The surface that this nanobody covered lay along one side of a small HMA domain-containing protein from a Bacteroidales bacterium. It took in the exposed edge of a β-strand, the helix running beside it and a short helical turn at the strand's end.

The target's sequence: MNTDRFIVANMKCNGCANIIKTELSRVDGISEIYIDLTKSEVIVNYASEKLTTNDIAKTLGNIGYPVVS

The starting nanobody: QVQLVESGGGSVQAGGSLRLSCAASGNTFRIRVMGWFRQAPGKEREGVAALITRDGSTYYADSVKGRFTVSLDNAKNTVYLQMNSLKPEDTALYYCAALNVVFLDKALDSELYDYWGQGTQVTVSA

Modelled complex:
């Protein structure tokens, strides 16, 4: 079980946060999702045997919320 | 699929107390936040209180701080809302709601909750 923190672009409103919640909840291997809109922060707990940091970052970018780092 | 069932509503005079219960069933292992919301006739639904199940952190609307307390019985998957010093303006249909994602800065925003109960009526007489 791994935990990654991502700062993302474009997450400015409830609609944005709901999209991220919905799309990440569909990813096999993600167990917990934490979102802080004020900090533009997404924290993900996931199964390291199923997912990598890059898999999650790619998903965020594909849905319009690219990781800033 | 999570089912939420509220109970404990009723009529009480101003200054009185009520305790609401919300029993969760189904796939409850993914629930991370339990919240209470209310809606009076002709008004928008508003957040009342919320609890993060992992660490017990609580959040309250300013209008109920010091009067209402939210708590959780993990063994029963049941969240409670203790309502003290009730006022006529607390009259509303009270809903239990649940989330599988923690929004650290938006715990009382109804738009973000996925699962909802059918509500229990609270009526406070002057």
């Amino acid at each position: 079980m791994n935990t990654d923190r991502f700062i993302v672009a474009n997450m400015k409103c409830n609609g944005c946060a709901n999209i991220i919640k919905t799309e990440l909840s569909r990813v096999d291997g993600i167990s917990e999702i934490y979102i802080d809109l004020t900090k533009s922060e997404v924290i993900v707990n996931y199964a390291s045997e199923k997912l990598t940091t890059n898999d999650i970052a790619k998903t965020l970018g594909n849905i319009g919320y690219p990781v800033v780092s | 699929q999570v089912q939420l069932v509220e109970s404990g509503g009723g009529s009480v005079q101003a200054g009185g107390s009520l305790r609401l219960s919300c029993a969760a069933s189904g796939n409850t292992f993914r629930i991370r936040v339990m919240g209470w919301f209310r809606q009076a006739p002709g008004k928008e639904r508003e957040g009342v209180a919320a609890l993060i199940t992992r660490d017990g952190s609580t959040y309250y609307a300013d209008s109920v701080k010091g009067r209402f307390t939210v708590s959780l019985d993990n063994a029963k998957n049941t969240v409670y809302l203790q309502m003290n010093s009730l006022k006529p303006e607390d009259t509303a249909l009270y809903y239990c709601a649940a989330l599988n994602v923690v929004f650290l800065d938006k715990a009382l925003d109804s738009e973000l909750y996925d699962y909802w109960g059918q509500g229990t009526q609270v009526t406070v007489s002057a």

Structures and outcomes here were all computed, so every statement about binding is a prediction drawn from a model of the interface. Residues are numbered sequentially along each chain, with no antibody numbering scheme.

At the start, the binder's CDR3 loop did most of the touching. Its V102 and L104 paired backbone to backbone with the target's strand at I33 and I35, while V101 and F103 lay between strand and helix. On the flanks, the binder's R32 and R54 formed salt bridges with the target's E32, and its D114 with the target's K21. A script chose the substitutions, making each variant from the working design, the best one so far. All substitutions below are in the binder.

The first variant was D109N, and predicted affinity decreased. D109, in CDR3, had hydrogen-bonded to the target's N14. Asparagine keeps the shape but drops the charge, which may have weakened that bond in this setting, though the variant could not be placed reliably on the target.

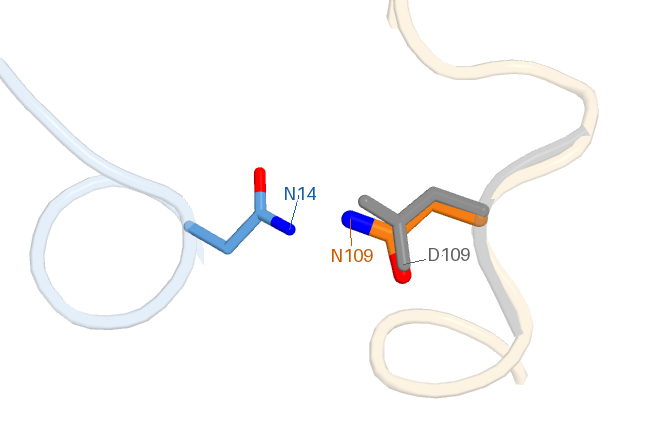
D109N beside the target's N14, overlaid on the earlier pose, with the old side chain gray, the new one orange and target residues blue. Here and below, any dashes link polar atoms that lie close in one sampled model; only those that persist from model to model count as bonds in the text.

R54K, in CDR2, left predicted affinity about the same, and the working design stayed. Lysine retains the positive charge that R54 offered the target's E32, a plausible reason for the tie, but the pose was too uncertain to confirm a salt bridge.

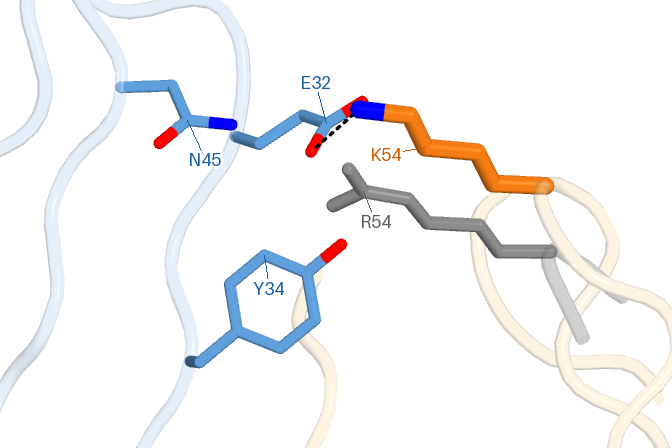
R54K with the target's E32, Y34 and N45.

With L104Q, D105S and D114Y together, predicted affinity decreased. L104 had rested against the target's D36, D105 had hydrogen-bonded to the turn at L37 and T38, and D114 had paired with K21. Tyrosine cannot make that salt bridge, and serine has less reach than aspartate. No dependable pose emerged to show which mattered.

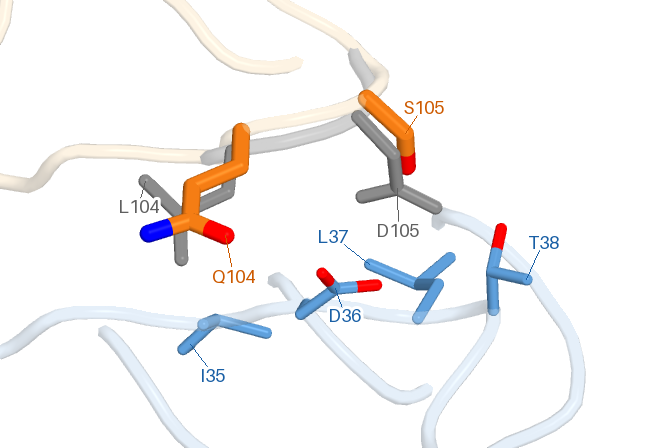
D105S and L104Q overlaid on the earlier pose, near the target's I35, D36, L37 and T38.

L99S, K106Q and L112T, all in CDR3, increased predicted affinity greatly, and this variant became the working design. K106 had leaned on the target's L37, whereas Q106 hydrogen-bonded to N14, as one amide readily does to another. L112 had contacted the target's N14 and made a backbone hydrogen bond to K21, but T112 only grazed K21, as did both the old and new residues at 99. The binder's E111 also lost its bond to N14. The loop may have settled better against the helix, but no one substitution can take the credit.

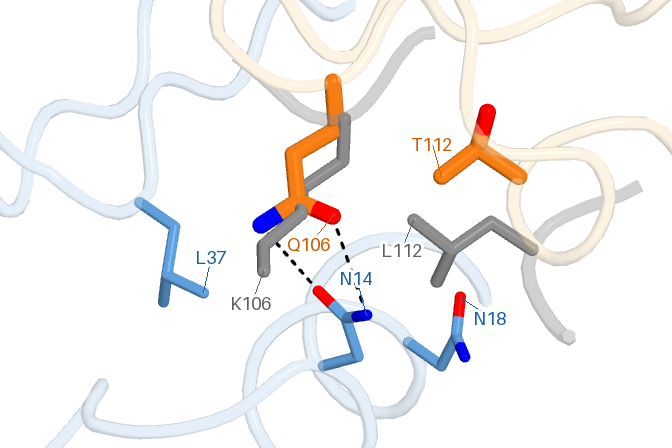
K106Q and L112T with the target's N14, N18 and L37.

Next came R32Y in CDR1 with I52F and R54N in CDR2, and a large decrease in predicted affinity. Both arginines had formed salt bridges with the target's E32, while I52 had only brushed Y34. Leaving that glutamate without a positive partner is a likely cause, although the model found no convincing pose and the bulkier F52 may have contributed.

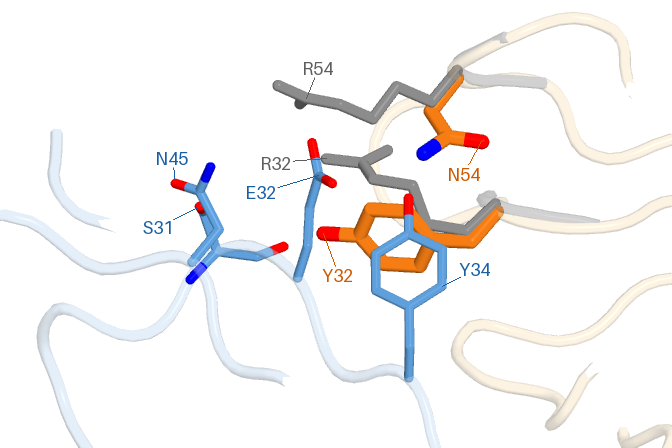
R32Y and R54N overlaid on the earlier pose, near the target's S31, E32, Y34 and N45.

Combining I52A, L104W and D105G also decreased predicted affinity sharply. L104 had been lying against the target's Y34 and D36, where tryptophan might be too large. Glycine removed the side chain that D105 presented to the L37–T38 turn, and alanine shortened a residue that scarcely reached Y34. With no trustworthy pose, these remained possibilities.

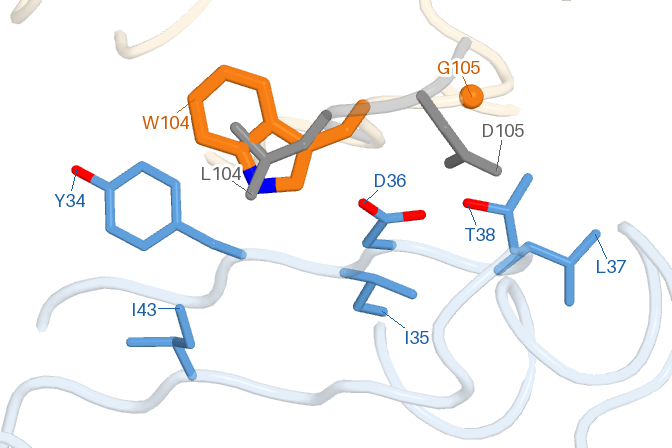
L104W and D105G with the target's Y34, I35, D36, L37 and T38.

D109N was then tried on the current working design. Predicted affinity increased, and the substitution was kept. By now D109 only grazed the target's N14, and N109 did the same, so the contacts did not explain the gain. One reading is that the charge became dispensable once the hydrogen bond had gone. The same substitution had gone opposite ways in two versions of the loop.

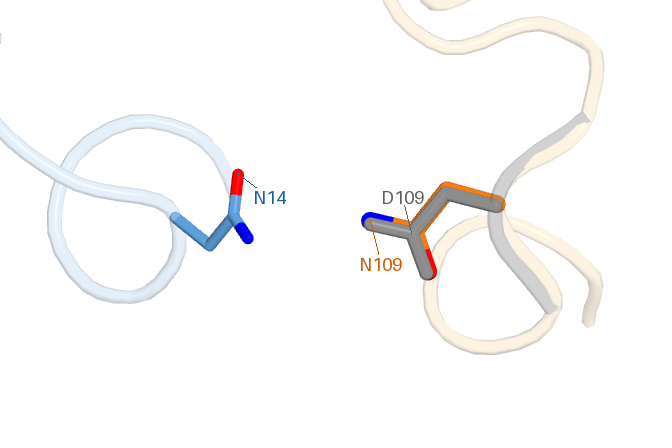
D109N next to the target's N14.

A variant carrying V101P, D105Q and E111I showed a steep decrease in predicted affinity and could not be docked with confidence. V101 had nestled against the target's K21, I33 and I35, and proline could distort the backbone just where strand pairing begins. Glutamine lengthened the side chain facing L37 and T38, while E111 had had little contact with N14 to lose.

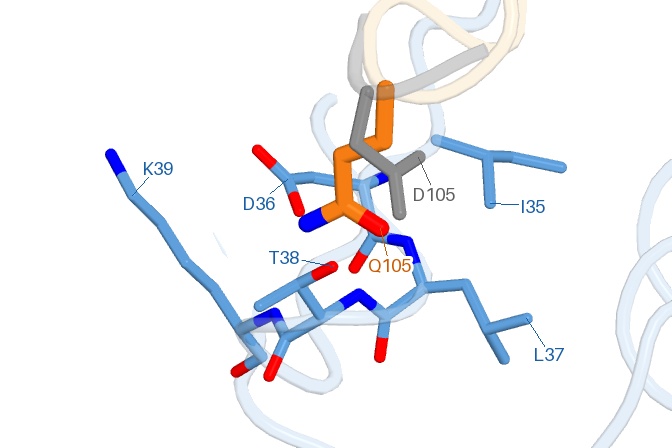
D105Q overlaid on the earlier pose, near the target's D36, L37 and T38.

Predicted affinity decreased heavily with V101M, D105W and N109Q too. Methionine is longer than the valine that had fitted between the target's helix and strand, and tryptophan is far bulkier than the aspartate at its turn. Crowding at either site seems more likely than a problem at 109, which hardly reached N14, but the pose was unresolved.

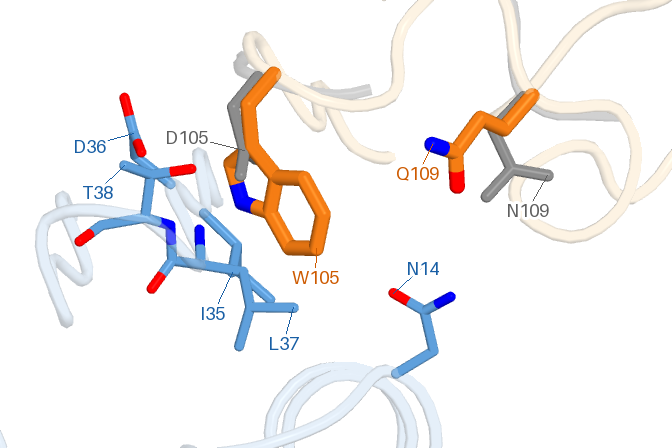
D105W and N109Q overlaid on the earlier pose, near the target's N14, D36, L37 and T38.

Q106L alone produced a large decrease in predicted affinity. The glutamine's hydrogen bond to the target's N14 disappeared, and leucine made only glancing contact with N14 and L37. This suggests that the position benefits from a polar tip, even with a hydrophobic target residue nearby.

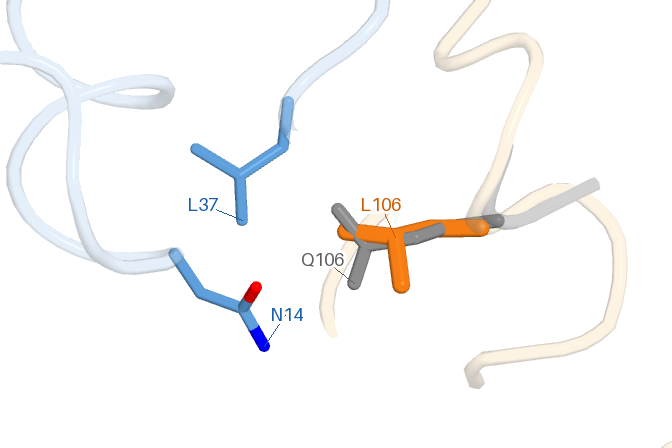
Q106L with the target's N14 and L37.

After T112S, predicted affinity decreased markedly. Threonine and serine, which differ by just a methyl group, both skimmed the target's K21, so the contacts offered no explanation.

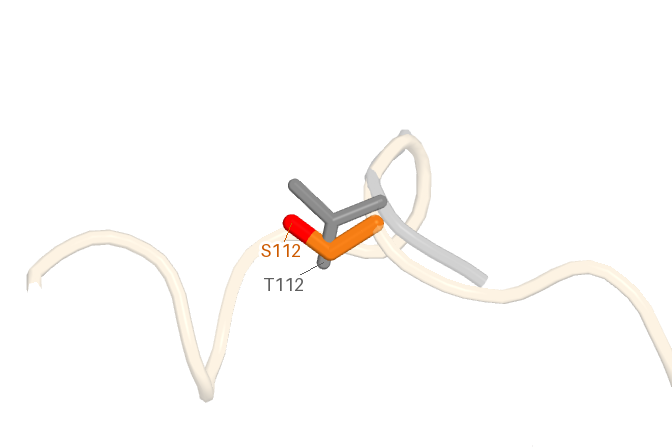
T112S, with no target residue close enough to be drawn.

F29S, in CDR1, increased predicted affinity and joined the working design. Neither residue made lasting contact with the target. Any benefit from exchanging the aromatic ring for a small polar group was presumably indirect, perhaps through the shape of the binder's loops.

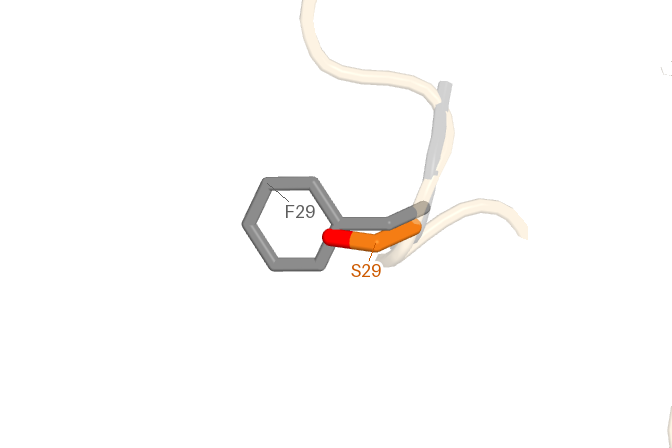
F29S, with no target residue near enough to appear.

The trio of I52L, F103I and D105E decreased predicted affinity by a wide margin. F103 had spread its ring across the target's A17, K21 and I35, a patch that isoleucine would probably cover less fully. Glutamate kept the charge of D105 but moved it farther out, possibly misaligning it with the turn, and I52 had been marginal at Y34. No reliable pose was available to help separate these effects.

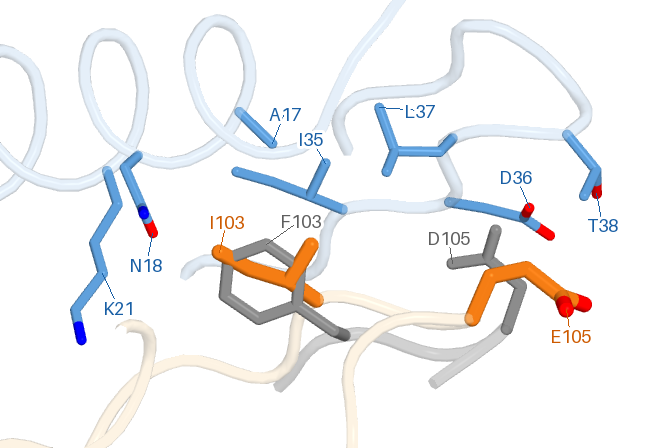
F103I and D105E with the target's A17, K21, I35, D36, L37 and T38.

V102F on its own brought a large decrease in predicted affinity. V102 had made backbone hydrogen bonds with the target's I33 and I35 while its side chain sat against Y34. Valine's branched shape favors a β-strand, and a ring may have been too big to let the backbones meet. The variant had no settled pose.

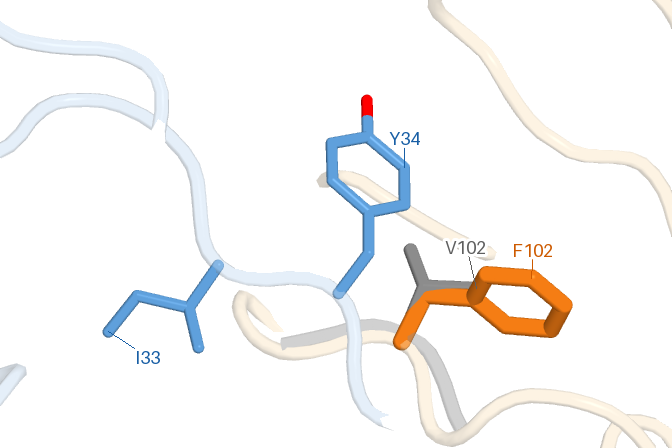
V102F overlaid on the earlier pose, beside the target's I33 and Y34.

For V102Y, predicted affinity again decreased greatly, and the placement was again uncertain. Adding a hydroxyl to the ring did not help, which supports the idea that the space beside the target's Y34 suits a compact side chain.

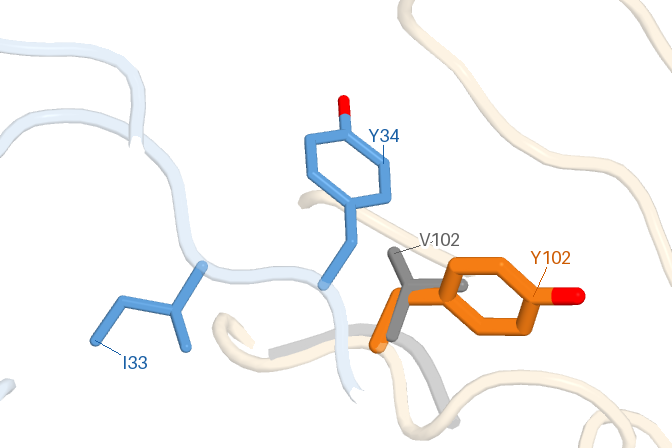
V102Y overlaid on the earlier pose, beside the target's I33 and Y34.

Q106K, A107P and T112G together increased predicted affinity and were carried forward. The restored lysine, also a hydrogen-bond donor, now bonded to the target's N14 as glutamine had. Position 107 stayed clear of the target, and G112 only skirted K21, like the threonine before it. The binder's D105 even lost its hydrogen bonds to T38. Proline restricts a backbone and glycine frees it, so a better loop shape might account for a gain that the contacts did not.

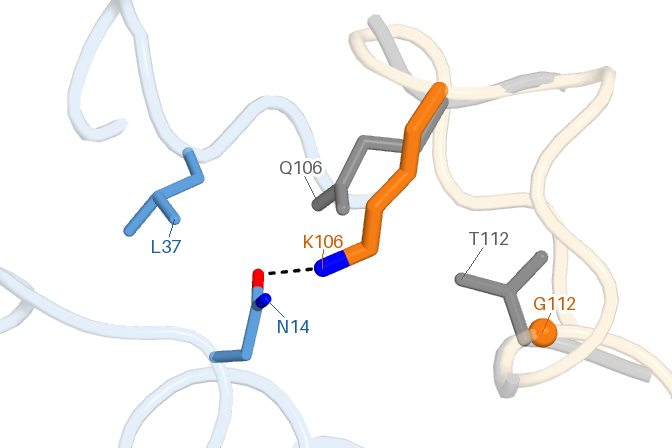
Q106K and T112G with the target's N14 and L37.

V101L, V102M and F103Y gave a large decrease in predicted affinity, with no credible pose. The original residues had formed the heart of the interface: V101 against the target's K21 and I33, V102 against Y34, and F103 against A17, K21 and I35. Each replacement was larger, so the segment may no longer have fitted.

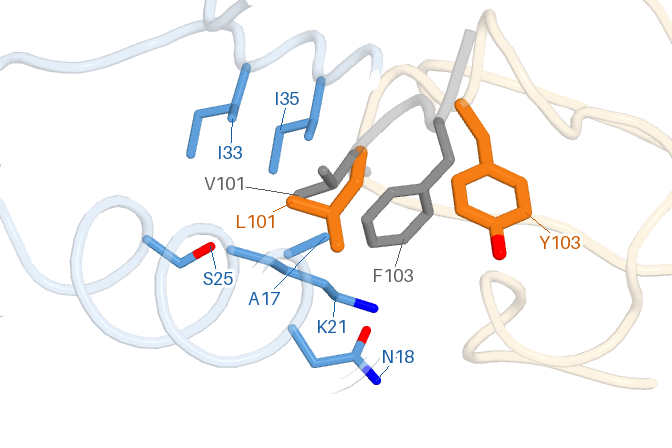
V101L and F103Y overlaid on the earlier pose, near the target's A17, K21, I33 and I35.

Taken singly, V101L still decreased predicted affinity steeply and left the pose in doubt. One extra carbon and a shifted branch point were enough, suggesting that valine was a close fit against the target's K21 and I33.

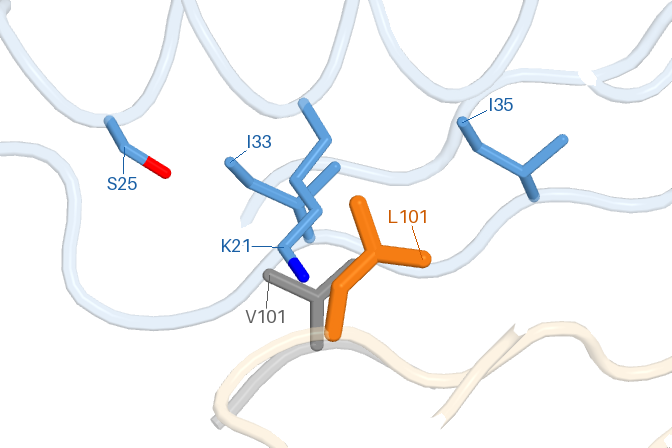
V101L overlaid on the earlier pose, near the target's K21, S25, I33 and I35.

The best design overall was the one completed by Q106K, A107P and T112G. Its predicted affinity was far higher than that of the starting nanobody, and its interface was modeled with confidence. With position 106 back at lysine, it differed from the start by F29S, L99S, A107P, D109N and L112G, all outside the main contacts.

The final sequence: QVQLVESGGGSVQAGGSLRLSCAASGNTSRIRVMGWFRQAPGKEREGVAALITRDGSTYYADSVKGRFTVSLDNAKNTVYLQMNSLKPEDTALYYCAASNVVFLDKPLNSEGYDYWGQGTQVTVSA

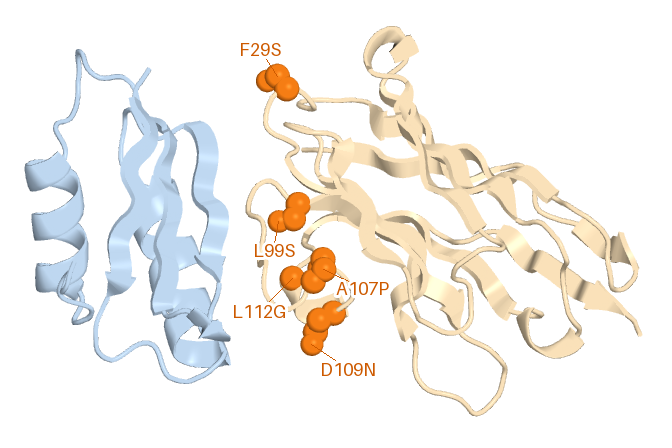
The final complex, with the target pale blue, the binder pale orange and the side chains that differ from the start as orange spheres.

For this target, the predictions favor a CDR3 that pairs with the exposed strand through the backbones of binder positions 102 and 104. They favor compact valines at 101 and 102, where leucine at the first and aromatic rings at the second each did badly alone. Phenylalanine at 103 covered the target's A17, K21 and I35, leucine at 104 lay against Y34 and D36, and aspartate at 105 bonded to the backbone of L37 despite the like charge of nearby D36. Those three are best kept, though they were only ever changed in combination with others.

Around that core, the predictions favor positive side chains at binder positions 32 and 54 facing the target's E32, aspartate at 114 facing K21, and a polar donor such as lysine or glutamine at 106 to reach N14. The things to avoid are extra bulk along the paired strand, a hydrophobic residue at 106 and, probably, leaving E32 without a charged partner. The predicted gains came from the margins of the interface and beyond, where a substitution's effect could depend on the rest of the loop and needs checking in each new design.